# A helical minibinder against a MarR regulatory protein

The target was the regulatory protein MarR from Hallella multisaccharivorax, possibly a single domain of it. Its binding site was a largely helical surface, rich in leucine and isoleucine and edged with polar residues.

Target sequence: MITDTCICHLHSLLRALNGIEADMQKATGLNLNEAMALCLLNGSEGDLMAGEIAEELGLTRSNTSKVIAVLEKEALIRRHVCPQDYRCQKFCITKKGKDKLEETKSKLSLPDELKEIE

The starting binder had 81 residues and four helices: PSLYERFKDVFEDPGGFKRIRRILRRIRRFLESFFGYSDSLKRRIEELIEIFSEFDDDDDDDDDFDDDDDLEEFRRFVERN

Predicted starting complex, target first:
């Protein structure tokens, strides 16, 4: 059953997310999906294809393409053509991307609203 | 008016609860990626996902839906309220 408490918690989560994204945008110029993609690539043992990025982040193919385009334009990630198939492309984080991610993480903190939900 | 009444108007459409679940999964994924969070917070988010799933059988996302539009709609709602 959906109660006022459920809606209150959902509202608090959305407010927290909006606040975090606003702080992140101001600090780095990245949105949530872009920051998540950098974090994924930074933690990955190998390079990932666009489909793997989409699957791991739970994003549509279209949205993943938009995310990759932004990160590549900013030189935060780099593209490689697979040796066996020129249409196969993999991505990895660059040094600039790692520096940006570290800067982003150092400027963000868990909002107090989320502590009340626990 | 109560917060529920304001929120209900935005998501009265047949697919509204599906959108709410999708957004909750994105929040969970983001928090896991950037902050790590307690088992209590994770459990609370999963409980909310389950509550909103009681009204709809289908959790699969279609490529026809644009994730950015759903999130932007929620952002505007939160900014107004």
């Amino acid at each position: 059953m959906i109660t006022d408490t459920c809606i209150c918690h959902l509202h608090s989560l959305l407010r927290a997310l909006n606040g975090i994204e606003a702080d992140m945008q101001k600090a780095t110029g990245l949105n949530l999906n872009e920051a998540m993609a950098l974090c994924l690539l930074n933690g990955s043992e190998g390079d990932l294809m666009a489909g793997e990025i989409a699957e791991e982040l739970g994003l549509t193919r279209s949205n993943t393409s938009k995310v990759i385009a932004v990160l590549e334009k900013e030189a935060l990630i780099r593209r490689h053509v697979c040796p066996q198939d020129y249409r196969c492309q993999k991505f990895c984080i660059t040094k600039k991307g790692k520096d940006k991610l570290e800067e982003t993480k150092s400027k963000l903190s868990l909002p107090d609203e989320l502590k009340e939900i626990e | 008016p109560s917060l529920y009444e304001r929120f209900k108007d935005v998501f009265e459409d047949p697919g509204g609860f599906k959108r709410i679940r999708r957004i909750l999964r994105r929040i969970r994924r983001f928090l896991e990626s950037f902050f790590g969070y307690s088992d209590s917070l994770k459990r609370r988010i999963e409980e909310l996902i389950e509550i909103f799933s009681e009204f709809d059988d289908d959790d699969d996302d279609d490529d026809d839906f644009d994730d950015d539009d759903d999130l932007e709609e929620f952002r505007r709602f939160v900014e107004r309220n």

All structures and binding changes described here came from computer prediction, and none was measured. Each step made two substitutions in the parent, meaning the best design up to that point. Substituted residues always belong to the binder.

## The flanking helices

Step 1 changed Leu48 to Val and Arg75 to Tyr. The leucine had packed on the target's Cys6, while the arginine had lain against its Asn18 and formed a salt bridge with its Glu21. The pair was predicted to be unfavorable, and the parent was kept. No reliable pose emerged, so the new contacts were unknown, though tyrosine lacks the charge to replace that salt bridge.

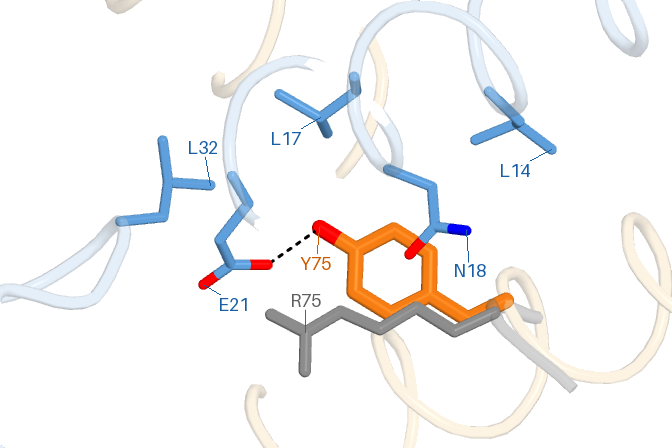
Arg75 to Tyr near target Asn18 and Glu21, with the old side chain gray, the new one orange and target residues blue. These views use one predicted model apiece and draw its polar contacts as dashes; the discussion ignores those that don't recur across predictions.

Step 2 changed Phe7 to Tyr and Asp67 to Ile. The phenylalanine had rested on the target's Ile7, Leu10 and Leu14, and the aspartate had only grazed the target loop around Gly58. Predicted binding improved greatly, and this design became the parent. Tyr7 kept the ring's contacts and added packing and a hydrogen bond with target His11, while Ile67 stayed peripheral. A hydroxyl meeting a histidine beside a hydrophobic patch was a plausible explanation, although neither substitution was tested alone.

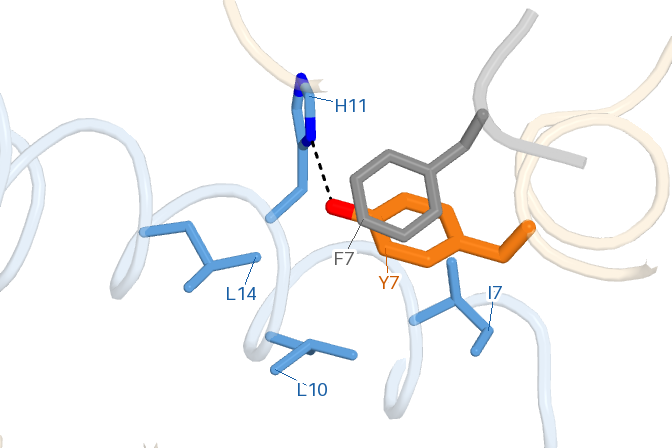
Phe7 to Tyr among target Ile7, Leu10, His11 and Leu14.

## Helix 2 and its neighbors

Step 3 changed Ile20 to Val and Arg26 to Ser. The isoleucine had touched the target's Leu10, and the arginine had hydrogen bonded to its Asn33 and the backbone of its Leu57. Modelled affinity moved sharply downward, so the parent stayed. Val20 still reached Leu10, but Ser26 made no lasting contact. Serine was probably too short to span the gap.

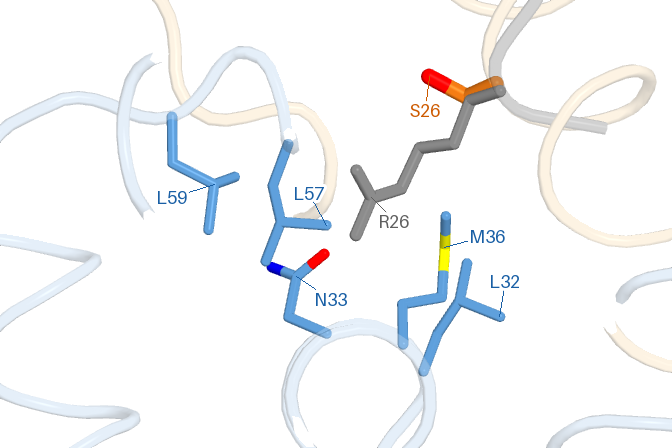
Arg26 to Ser, shown with target Asn33, Met36 and Leu57.

Step 4 changed Arg29 to Tyr and Arg75 to Met. Arg29 had packed on target Met36 and bonded to the backbone of target Glu56, while Arg75 had paired with target Glu21. This was likely a setback for predicted binding and was discarded. Tyr29 kept Met36 and bonded to the backbone of target Leu40 instead. Met75 packed on the target's Leu17, Asn18 and Glu21 and made a backbone hydrogen bond to Asn18, but these gains may not have repaid the lost salt bridge.

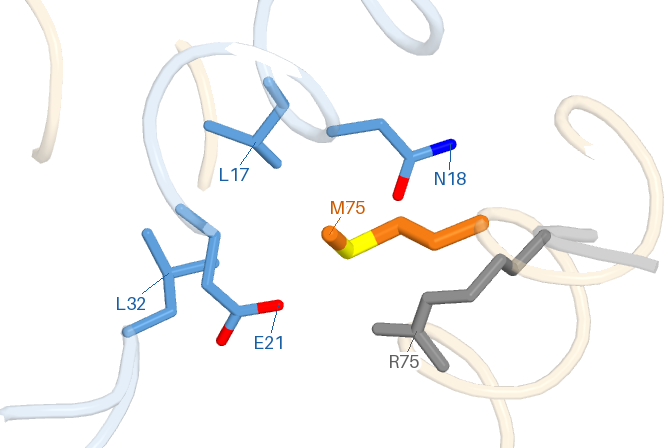
Arg75 to Met beside target Leu17, Asn18 and Glu21.

Step 5 changed Ile27 to Val and Phe74 to Ser. The isoleucine had packed on the target's Leu13 and Leu17, and the phenylalanine had just brushed its Leu14. The computed effect was unfavorable, and neither change was kept. Ser74 sat against Leu14, but Val27 no longer reached Leu13. Trimming a methyl group may have left a gap in the hydrophobic core.

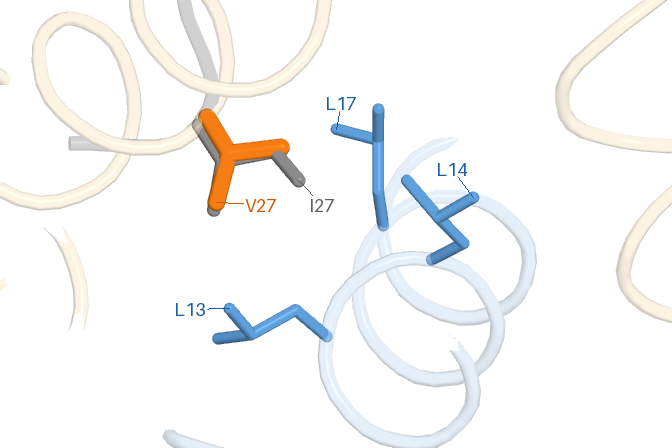
Ile27 to Val, with target Leu13, Leu14 and Leu17.

Step 6 changed Leu31 to Met and Ser38 to Asn. The leucine had rested on target Leu114, and the serine had hydrogen bonded to target Glu118. Predicted binding suffered, leaving the parent in place. Met31 kept Leu114 and added target Ile20, whereas Asn38 only skimmed Glu118. The missing hydrogen bond or methionine's greater flexibility could have been responsible.

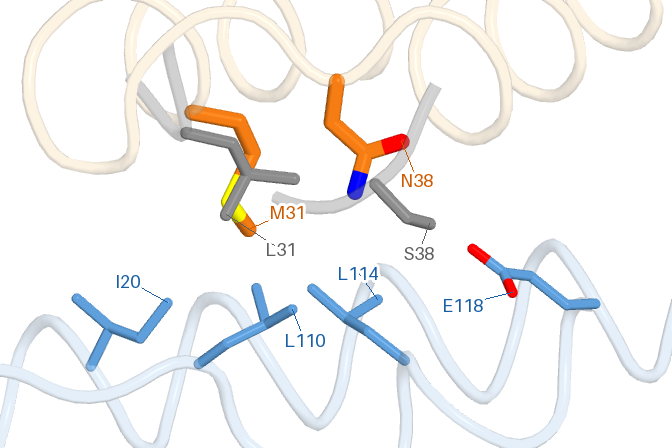
Leu31 to Met and Ser38 to Asn, with target Ile20, Leu114 and Glu118.

Step 7 changed Arg26 to Tyr and Val78 to Leu. The arginine had bonded to the target's Asn33 and Leu57 backbone, and the valine had packed on its His11, Leu14 and Arg15. Expected affinity moved strongly upward, making this the new parent. Tyr26 packed on the target's Leu17, Leu32, Asn33 and Met36 and hydrogen bonded to both the side chain and backbone of Asn33. Leu78 traded His11 for target Asn18, and binder Ile23 gained target Leu14 and Leu17. Tyrosine seemed to suit this mixed pocket by offering both a ring and a polar tip, though Leu78 may have shared the credit.

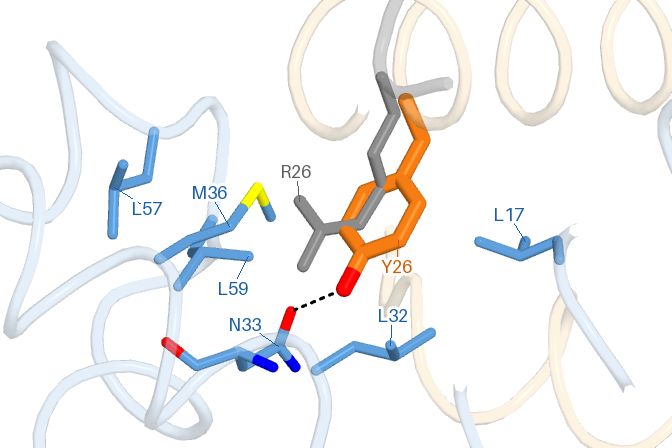
Arg26 to Tyr among target Leu17, Leu32, Asn33 and Met36.

## The far end of helix 2 and the loops

Step 8 changed Asp13 to Glu and Ser33 to Ala. The aspartate had made no persistent target contact, and the serine had touched target Cys39. The prediction made this a likely setback, and it was dropped. Glu13 remained free and Ala33 kept Cys39, so the local contacts explained little. Farther off, binder Tyr7 lost target Leu10 and its hydrogen bond to His11.

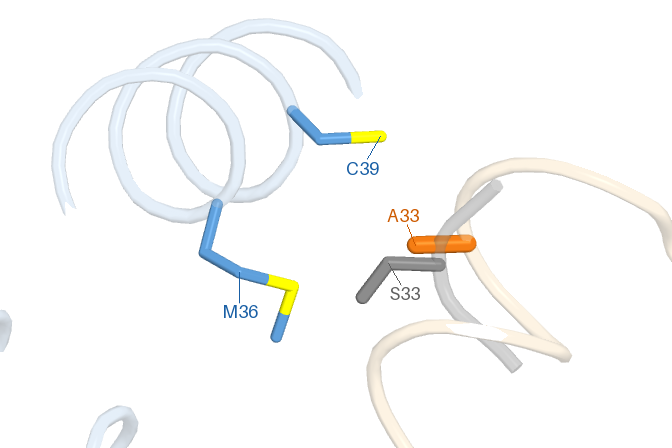
Ser33 to Ala beside target Met36 and Cys39.

Step 9 changed Lys8 to Gln and Leu31 to Phe. The lysine had had no regular partner, and the leucine had packed on target Leu114. In the model the pair was unfavorable, so the parent stood. Gln8 also found no partner, while Phe31 added target Leu13 and Leu110. Binder Tyr7, however, lost target Leu10 and Leu14, which may have outweighed the added packing.

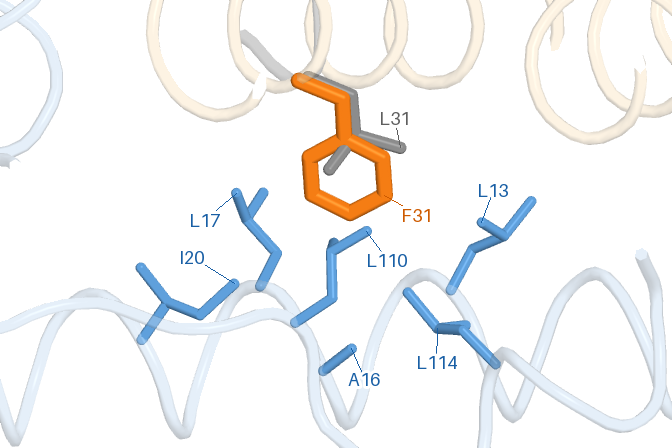
Leu31 to Phe among target Leu13, Leu110 and Leu114.

Step 10 changed Phe35 to Leu and Ile67 to Leu. The ring had packed on the target's Ile20, Leu108, Ser109 and Leu110, while the isoleucine had hovered near its Asn33, Leu59 and Asn63. Computed binding suffered, and both changes were set aside. Leu67 gained target Leu32, but Leu35 lost Leu110, suggesting that leucine filled this recess less well. Binder Tyr7 again lost its bond to target His11.

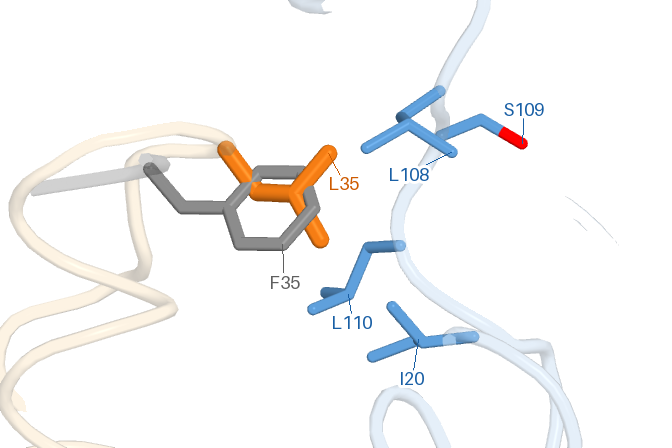
Phe35 to Leu, with target Ile20, Leu108, Ser109 and Leu110.

Step 11 changed Phe55 to Ala and Asp63 to Glu, both in loops. The phenylalanine had covered target Ile2, and the aspartate had held no stable contact. Predicted affinity moved downward, and the parent remained. Glu63 stayed unengaged, Ala55 scarcely reached Ile2, and binder Tyr4 and Tyr7 both lost target Ile7. The ring may have helped secure the target's N-terminal end.

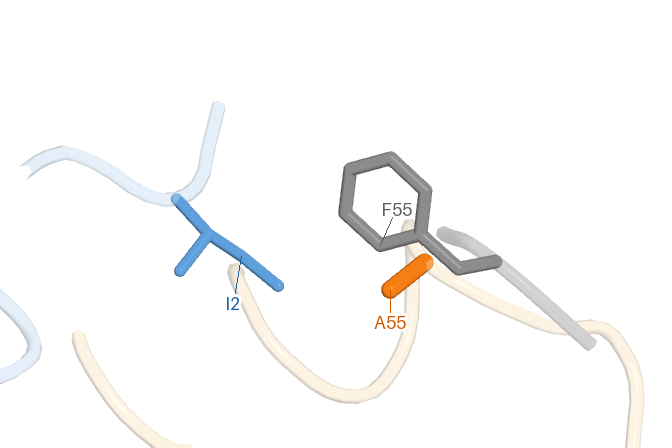
Phe55 to Ala beside target Ile2, with the old binder laid onto the new pose.

Step 12 changed Leu31 to Phe and Phe65 to Tyr. Leu31 had lain on target Leu114, and Phe65 had grazed target Gly58 and Thr60. By prediction this was a setback, and it was not retained. Phe31 added target Ile20 and Leu110, while Tyr65 remained marginal. Binder Tyr7 lost target Leu10 and the His11 bond, a possible cost with no obvious link to either substitution.

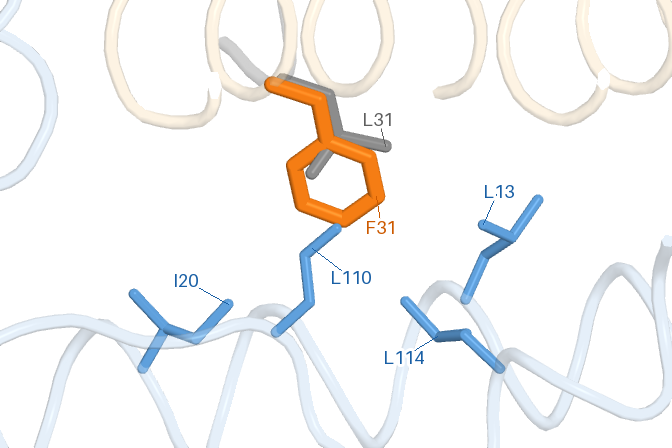
Leu31 to Phe, with target Ile20, Leu110 and Leu114.

Step 13 changed Leu31 to Phe and Glu46 to Asp. The leucine had packed on target Leu114, and the glutamate had had no consistent target contact. The modelled result was unfavorable, and the parent was unchanged. Phe31 touched only Leu114 and Asp46 stayed free, so these sites offered no explanation. Elsewhere, helix 1 lost some packing on the target's Ile7, Leu10 and His11.

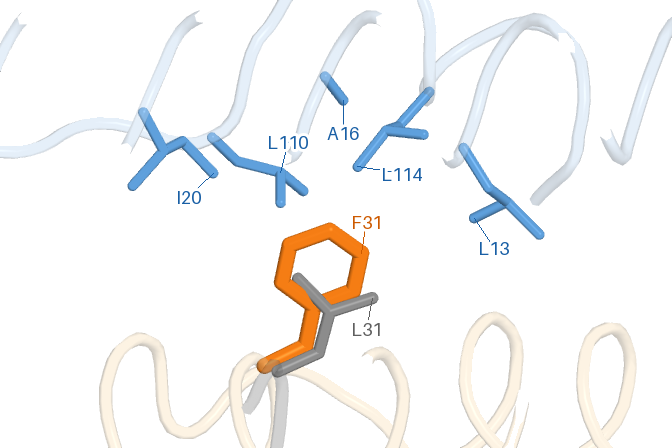
Leu31 to Phe near target Leu13, Leu110 and Leu114.

## Across the helical face

Step 14 changed Tyr4 to Ala and Leu31 to Phe. The tyrosine had packed on target Ile2 and Ile7, and the leucine on target Leu114. Predicted binding was essentially unaffected, and the parent was retained. Ala4 only brushed target Asp4 and Ile7, while Phe31 added target Ile20 and Leu110. Either Tyr4 mattered little or the changes offset each other. Phe31 was thus tolerated here, though no design containing it surpassed its parent.

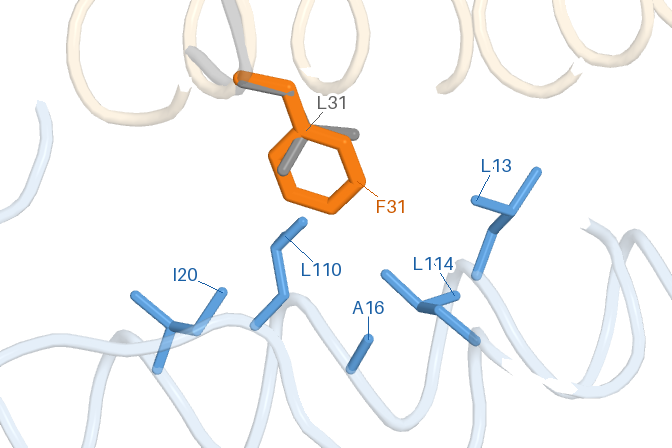
Leu31 to Phe beside target Ile20, Leu110 and Leu114.

Step 15 changed Tyr7 to Phe and Tyr26 to Arg, restoring the starting residues. Tyr7 had packed around and bonded to target His11, and Tyr26 had filled the pocket at target Asn33. Computed affinity moved steeply downward, so both tyrosines stayed. Phe7 touched only target Ile7 and Leu10. Arg26 kept target Leu32 and a bond to Asn33 but lost Leu17 and Met36. Because Ile67 and Leu78 were still present, this isolated the value of the tyrosines as a pair, without ranking them.

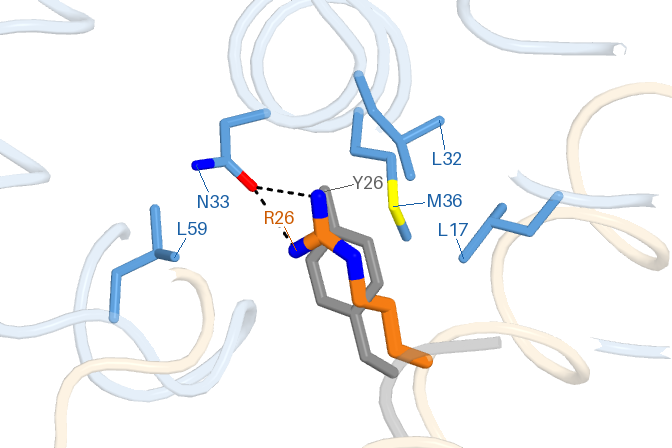
Tyr26 to Arg among target Leu17, Leu32, Asn33 and Met36.

Step 16 changed Ser40 to Glu and Leu48 to Tyr. The serine had just reached target Glu118, and the leucine had packed on target Cys6 and His9. This was a likely setback in predicted binding and was not adopted. Tyr48 kept both contacts and hydrogen bonded to His9, but binder Arg44 lost its packing there, and binder Ile23 lost target Leu14 and Leu17. Glu40 lay against Glu118, so charge repulsion may have contributed, as may crowding by the ring.

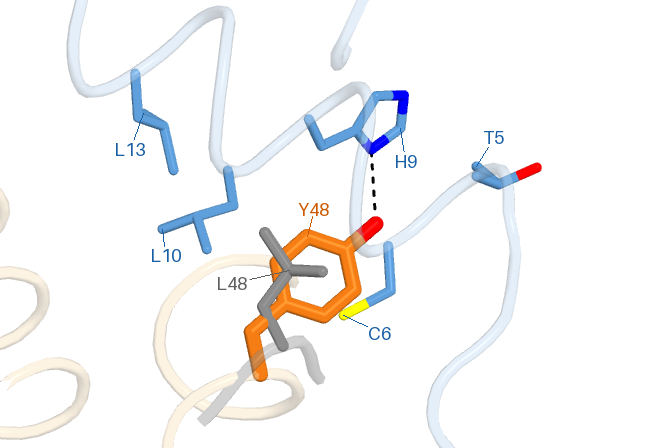
Leu48 to Tyr beside target Cys6 and His9.

## The whole interface

The best design came from step 7 and carried Phe7 to Tyr, Arg26 to Tyr, Asp67 to Ile and Val78 to Leu. It was predicted to bind far better than the start, with a confidently modelled interface.

Final sequence: PSLYERYKDVFEDPGGFKRIRRILRYIRRFLESFFGYSDSLKRRIEELIEIFSEFDDDDDDDDDFDIDDDLEEFRRFLERN

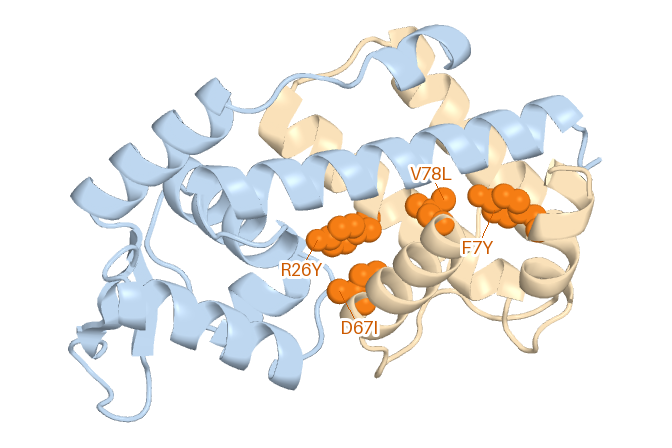
The final complex, with the target pale blue, the binder pale orange and side chains that differ from the start as orange spheres.

The predictions favored a broad hydrophobic face with polar groups at its edges. The best evidence was for tyrosines at binder positions 7 and 26, each laying a ring on target leucines while hydrogen bonding to His11 or Asn33, respectively. Around them, binder Ile27 covered target Leu13 and Leu17, and Leu31 met target Leu114. Binder Phe30, Phe34 and Phe35 supplied aromatic bulk against target Met36, Cys39 and Leu110, while Phe52 and Phe55 covered target Ile2. At the rim, the favored design kept Arg75 opposite target Glu21 and leucines at positions 48 and 78.

With the caution that substitutions always came in pairs, the predictions argued against shrinking side chains at binder positions 26, 27, 35 and 55, removing the positive charge at 75, or placing an acid beside target Glu118. They also gave no support to extra bulk at 31 or 48, and favored designs that preserved the hold of helix 1 on the target's Ile7, Leu10 and His11.